# Reshaping a nanobody against a zinc ribbon protein

The starting design was a 120-residue nanobody lying across a helix and neighbouring loops of a zinc ribbon domain-containing protein from Bacteroidota. All structures and changes in binding described here were computed, and none was checked by experiment.

Target sequence: MDKELAKYIIKYYGGLLNDYERKAYQHILSMSKLGWRRKNKKLLKAYESKGWISTDPKVLELIKNGTEEFFRITAQRILNDHNEQIFINNCSKCKKLTRTPEARQCRHCGNKWFDESKPE

Starting nanobody: QVQLQESGGGLVQAGGSLRLSCAASGSTSNINNMGWYRQAPGKQRELVAHSFTPNLYLYADSVKGRFTISRDNAKNTVYLQMNSLKPEDTAVYYCNARKPRRGGGFERYWGQGTQVTVSS

Residues are numbered sequentially along each chain, not by an antibody scheme. The binder's CDR1 hydrogen-bonded to target Ile88, Asn90 and Ser92 and rested against Trp113. CDR2 covered target Leu79, Asn83 and Ile88, while CDR3 gathered around target Phe87 and bonded to the nearby backbone. Each round began from the best design so far, called the parent.

## Round 1: Positions 27 and 29

The variant with serine 27 to asparagine and serine 29 to isoleucine showed essentially unchanged predicted binding, so the parent stayed. In CDR1, Ile29 only grazed target Trp113, where serine had packed, and Asn27 brushed target Glu120. New contacts with Trp113 from binder Asn30 and Pro100 may have compensated.

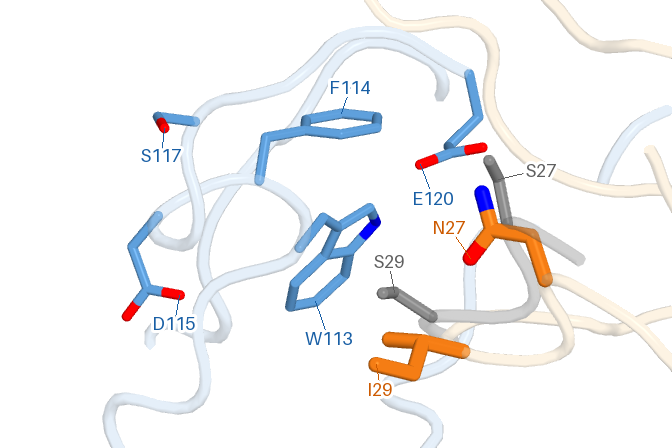
Serine 27 to asparagine and serine 29 to isoleucine near target Trp113 and Glu120, with old side chains gray, new ones orange and target residues blue. Throughout, dashed lines are the polar contacts of just the one model drawn; the text goes by what most predictions agree on, which may be fewer bonds.

## Round 2: Positions 32 and 106

With asparagine 32 to aspartate and phenylalanine 106 to glutamine, the nanobody was predicted to bind far less strongly than the parent. Binder Asn32 had hydrogen-bonded to target Asn90, and Phe106 had covered target Gln85, Ile86 and Phe87. The variant could not be placed reliably; either the added charge or the lost aromatic surface could be responsible.

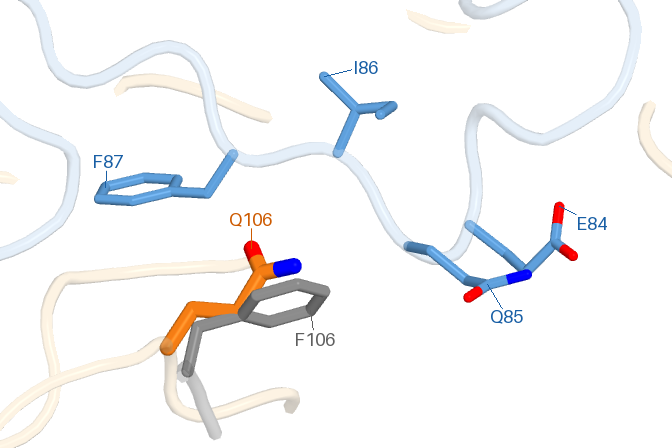
Phenylalanine 106 to glutamine beside target Gln85, Ile86 and Phe87.

## Round 3: Positions 58 and 104

Leucine 58 to glycine and glycine 104 to aspartate were evaluated together, and the prediction was strongly unfavorable. No dependable binding arrangement emerged. Glycine removed a CDR2 side chain that had leaned on target Asn83, while the CDR3 aspartate may have been repelled by target Glu102.

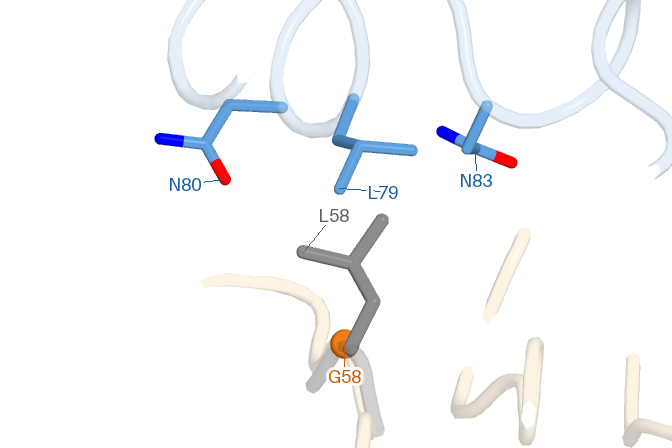
Leucine 58 to glycine beside target Leu79, Asn80 and Asn83.

## Round 4: Position 53

The threonine 53 to serine variant showed similar computed binding and was not kept. This CDR2 residue still met target Asn90 but no longer Ile88, suggesting that threonine's methyl group contributed little.

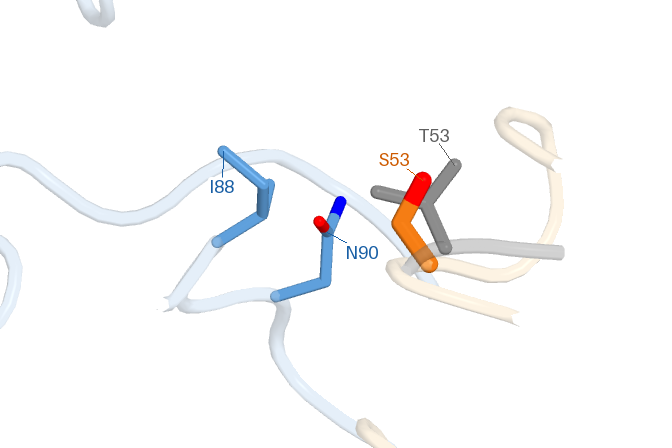
Threonine 53 to serine beside target Ile88 and Asn90.

## Round 5: Positions 33 and 101

After asparagine 33 to tyrosine and arginine 101 to tryptophan, modelled binding was far weaker than the parent's. Binder Asn33 had touched target Phe87 and bonded to the Ile88 backbone, whereas binder Arg101 had no lasting contact. Crowding at position 33 is plausible, but the variant's placement was too uncertain to tell.

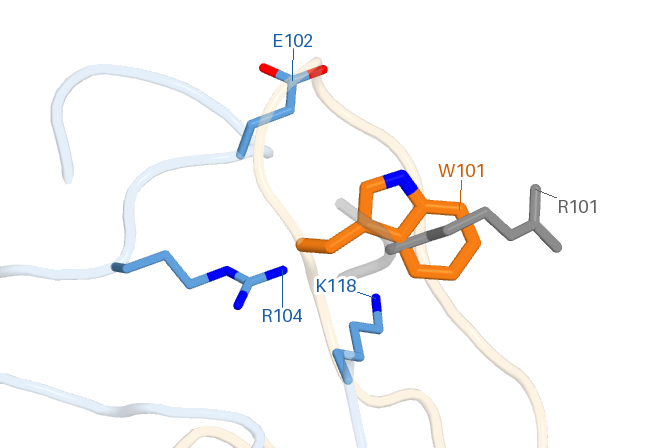
Arginine 101 to tryptophan, overlaid on the parent's pose, near target Glu102, Arg104 and Lys118.

## Round 6: Position 98

Arginine 98 to lysine received a favorable prediction and became the new parent. In CDR3, lysine kept the hydrogen bonds to the backbone of target Asn83 and Ile86 and the packing against Phe87, but gave up contact with Glu84 and the Asn83 side chain. Its compact charged tip may fit among those backbone carbonyls more easily than arginine's broad one.

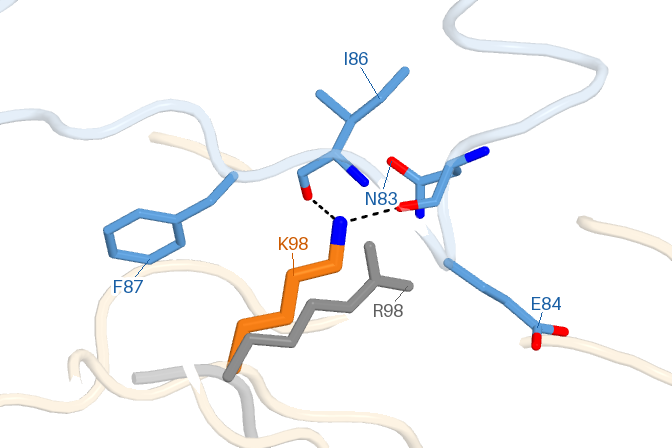
Arginine 98 to lysine among target Asn83, Glu84, Ile86 and Phe87.

## Round 7: Positions 54 and 59

The variant with proline 54 to leucine and tyrosine 59 to methionine showed little change in predicted binding and was set aside. In CDR2, leucine lay against target Lys95 as proline had, and neither residue at position 59 steadily engaged the target.

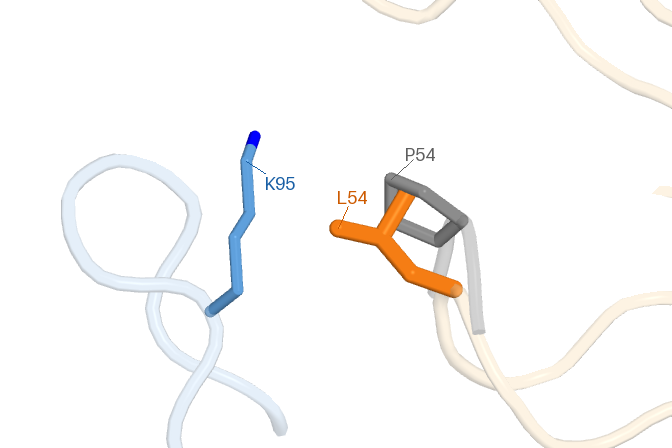
Proline 54 to leucine beside target Lys95.

## Round 8: Position 55

With asparagine 55 to tyrosine, the nanobody was expected to bind about as strongly as the parent, which was retained. Neither side chain at this CDR2 position held a target contact, so the ring apparently added no useful surface.

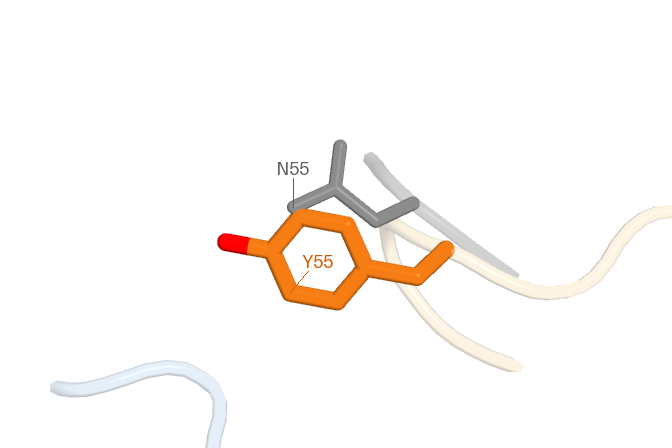
Asparagine 55 to tyrosine, with no target residue close enough to draw.

## Round 9: Positions 100 and 106

For proline 100 to phenylalanine with phenylalanine 106 to valine, the computed verdict was strongly unfavorable. Binder Phe100 reached beyond target Phe87, Trp113 and Phe114 to Pro101, Glu102 and Arg104, but binder Val106 lost target Gln85 and Ile86. CDR3 backbone bonds to target Glu102 and Arg104 also vanished, suggesting that the redistributed bulk displaced the loop.

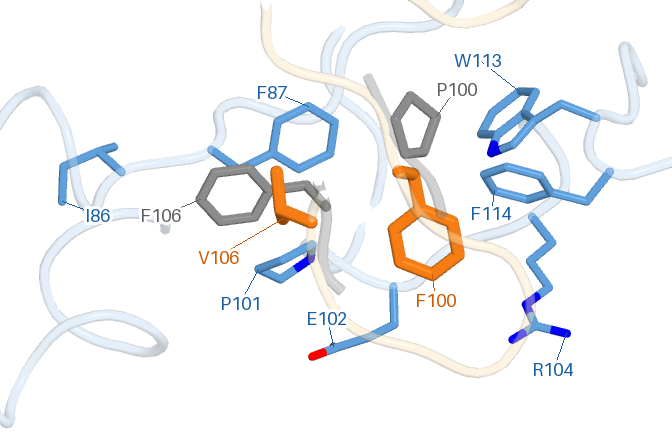
Proline 100 to phenylalanine and phenylalanine 106 to valine near target Ile86, Phe87, Arg104 and Trp113.

## Round 10: Positions 30 and 105

The variant with asparagine 30 to arginine and glycine 105 to histidine showed reduced predicted binding. Binder Arg30 formed a salt bridge with target Glu116 but lost the bond to the Trp113 backbone. Binder His105 lacked glycine's backbone bond to target Glu102. The new charge pair apparently could not repay such losses.

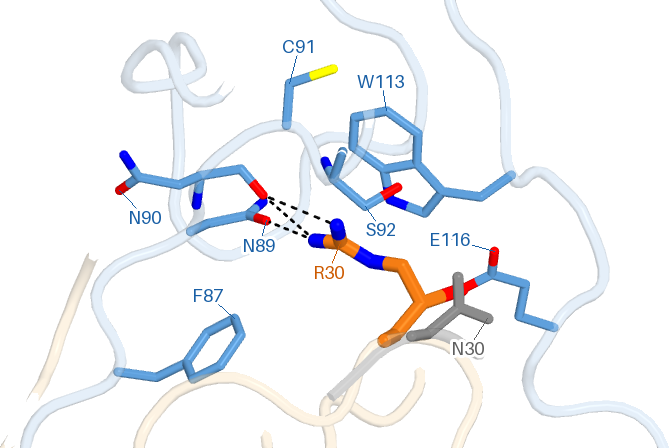
Asparagine 30 to arginine near target Ser92, Trp113 and Glu116.

## Round 11: Positions 30 and 103

With asparagine 30 to histidine and glycine 103 to phenylalanine, the nanobody was predicted to bind more strongly, and both substitutions joined Lys98 in the parent. Binder His30 preserved the contacts with target Trp113 and added a hydrogen bond to Ser92, as suits a ring that can both pack and bond. Binder Phe103 found no steady partner, although the CDR3 backbone bond to target Arg104 moved from binder Arg102 to Arg101. Neither substitution can be credited alone.

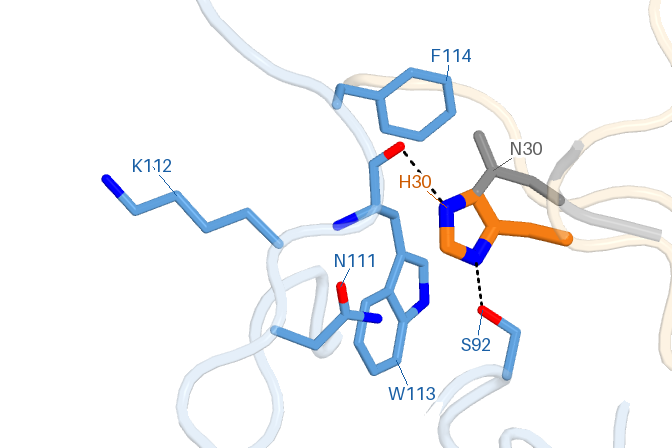
Asparagine 30 to histidine beside target Ser92 and Trp113.

## Round 12: Positions 98 and 100

Lysine 98 to arginine and proline 100 to glutamine were assessed together, and the prediction was unfavorable. Binder Gln100 made new hydrogen bonds to target Pro101, Ala103, Arg104 and Trp113, while binder Arg98 lacked the bond that lysine by then made to the target Asn83 side chain. Binder His30 also lost its bond to target Trp113. Reversing round 6 may explain some of the decline.

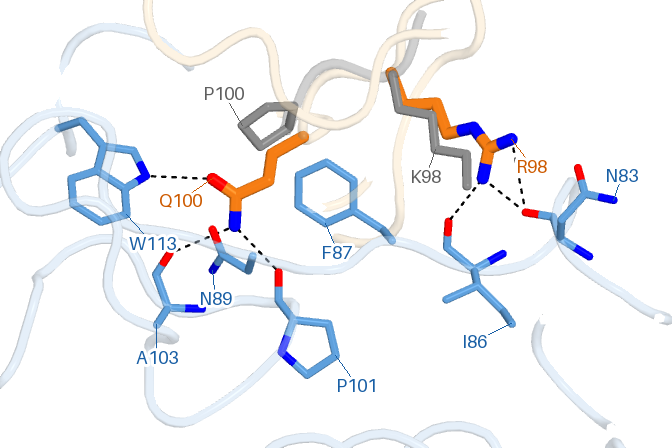
Lysine 98 to arginine and proline 100 to glutamine near target Asn83, Phe87, Pro101 and Trp113.

## Round 13: Positions 54 and 108

The variant with proline 54 to isoleucine and arginine 108 to valine showed roughly unchanged modelled binding and was not adopted. Binder Ile54 let go of target Lys95, and Val108 gave up a salt bridge and hydrogen bond to target Glu84. These contacts seemed dispensable, as salt bridges competing with water often are.

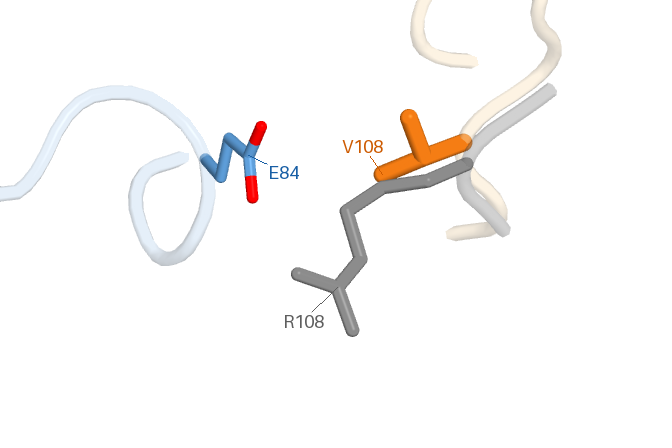
Arginine 108 to valine beside target Glu84.

## Round 14: Positions 30 and 98

After histidine 30 to glycine and lysine 98 to arginine, predicted binding fell far below the parent's. Binder Gly30 lost both target Ser92 and Trp113, and Arg98 again traded the bond to the target Asn83 side chain for packing against Glu84. Both changes probably contributed.

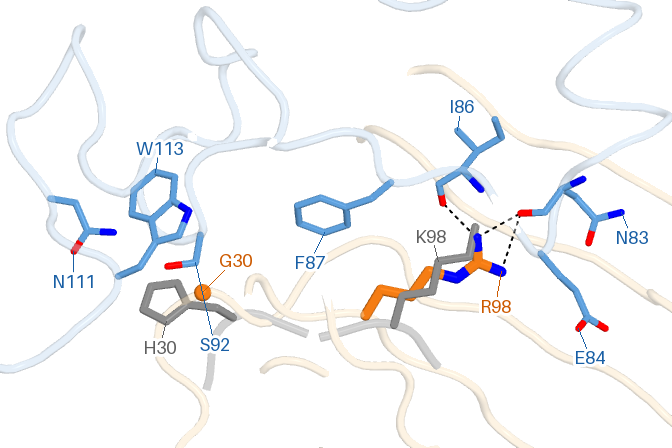
Histidine 30 to glycine and lysine 98 to arginine near target Asn83, Glu84, Ser92 and Trp113.

## Round 15: Position 101

Arginine 101 to glutamine was computed to be neutral, leaving the parent in place. This CDR3 residue bonded to target Arg104 through its own backbone, which glutamine could equally provide.

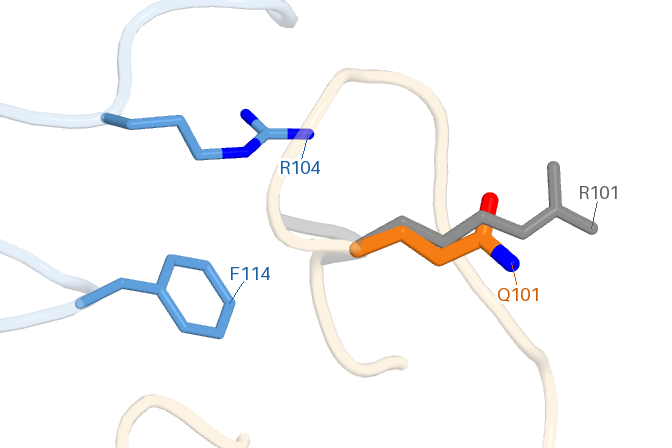
Arginine 101 to glutamine near target Arg104 and Phe114.

## Round 16: Positions 52 and 108

The variant with phenylalanine 52 to alanine and arginine 108 to asparagine showed improved predicted binding and became the parent. In CDR2, Ala52 kept target Ile88 but released Leu79 and Asn83. In CDR3, Asn108 kept the bond to the target Glu84 backbone without the salt bridge. The contacts do not explain the gain, though smaller side chains may have eased the fit.

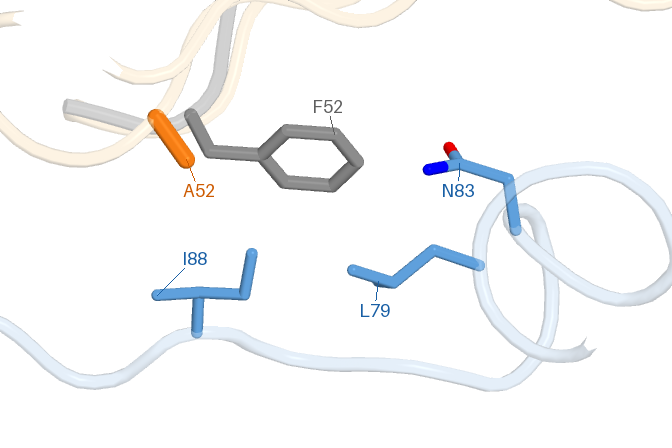
Phenylalanine 52 to alanine beside target Leu79, Asn83 and Ile88.

## Round 17: Position 100

With proline 100 to phenylalanine alone, the nanobody was expected to bind far less strongly than the parent. The ring added target Asn89, Arg104 and Phe114 to proline's partners, Phe87 and Trp113. However, binder Lys98 lost its bond to target Ile86, and binder His30 came off target Trp113. Extra bulk, or the loss of proline's rigidity, probably unsettled these neighbours.

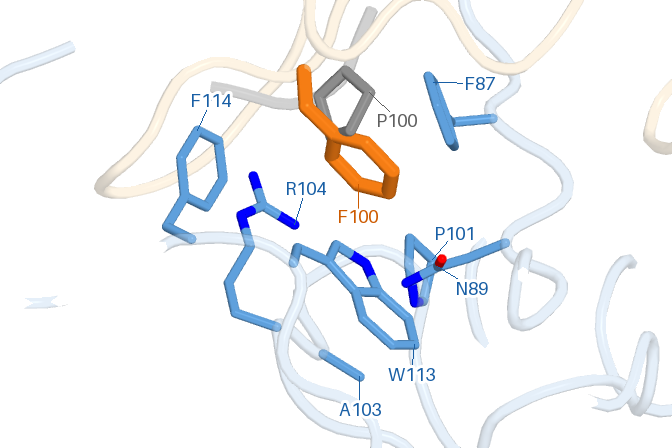
Proline 100 to phenylalanine among target Phe87, Asn89, Arg104, Trp113 and Phe114.

## Round 18: Position 56

Leucine 56 to threonine drew a neutral prediction and was not carried forward. This CDR2 position exchanged hydrophobic contact with target Leu5 for a hydrogen bond to Asn90, apparently an even trade.

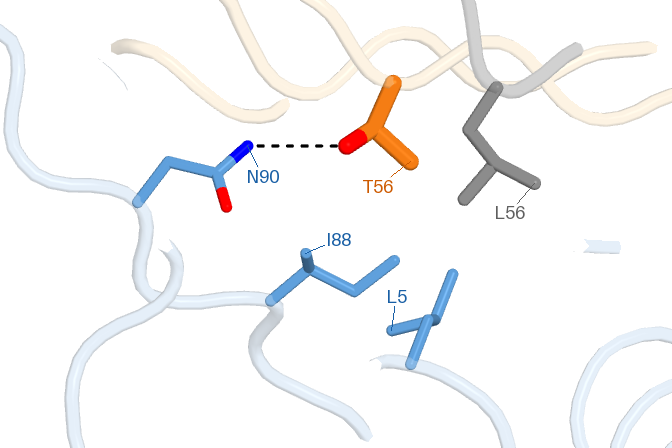
Leucine 56 to threonine near target Leu5, Ile88 and Asn90.

## Round 19: Positions 100 and 103

The variant with proline 100 to phenylalanine and phenylalanine 103 to tyrosine showed greatly reduced computed binding. Binder position 103 remained without a steady partner. Phe100 spread across the target as in round 17, and binder Lys98 again lost its bond to target Ile86, making position 100 the likely cause.

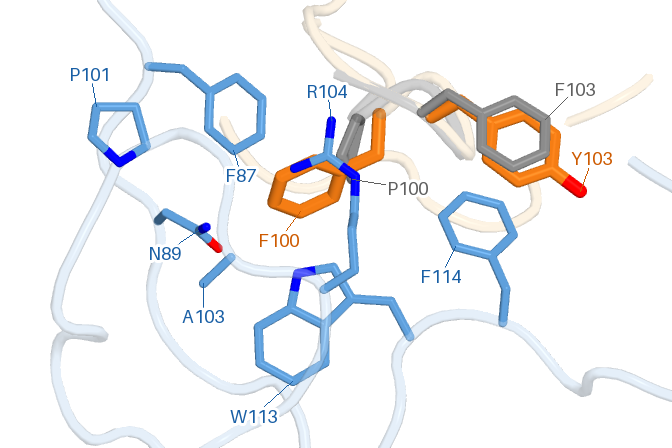
Proline 100 to phenylalanine and phenylalanine 103 to tyrosine, with target Phe87, Arg104 and Trp113.

## The resulting design

The best design came from round 16 and was predicted to bind far better than the start, with a confidently modelled interface. It carried His30, Ala52, Lys98, Phe103 and Asn108.

Final nanobody: QVQLQESGGGLVQAGGSLRLSCAASGSTSHINNMGWYRQAPGKQRELVAHSATPNLYLYADSVKGRFTISRDNAKNTVYLQMNSLKPEDTAVYYCNAKKPRRFGGFENYWGQGTQVTVSS

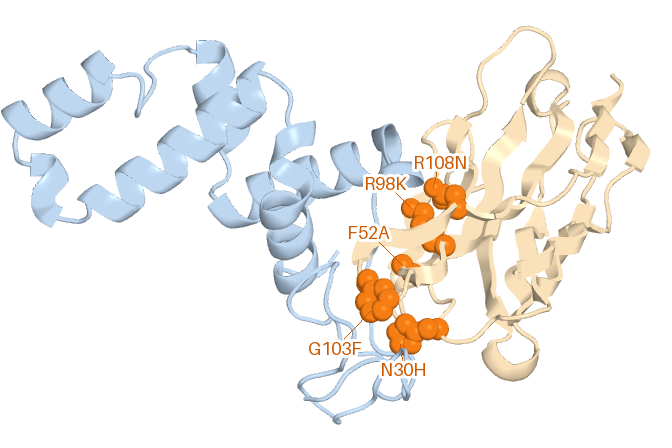
The final complex, with the target pale blue, the binder pale orange and side chains that differ from the start as orange spheres.

## What this target wants from a binder

The predictions favored a binder that surrounds target Phe87 and hydrogen-bonds to the backbone on either side. In CDR3, that meant lysine rather than arginine at 98, a compact proline at 100 and probably an aromatic ring at 106. In CDR1, they favored keeping the small, neutral Asn32 and Asn33, with histidine at 30 spanning target Ser92 and Trp113. Only the preferences at 98 and 100 were isolated by single substitutions.

Smaller residues at binder positions 52 and 108 were favored as a pair, while 27, 29, 53 to 56 and 59 tolerated the changes tried. The predictions argued against phenylalanine at 100 and, less certainly, against stripping the side chain from 30 or 58 or replacing the glycines at 104 and 105. Added contacts tended to be disfavored when they came at the expense of existing backbone hydrogen bonds.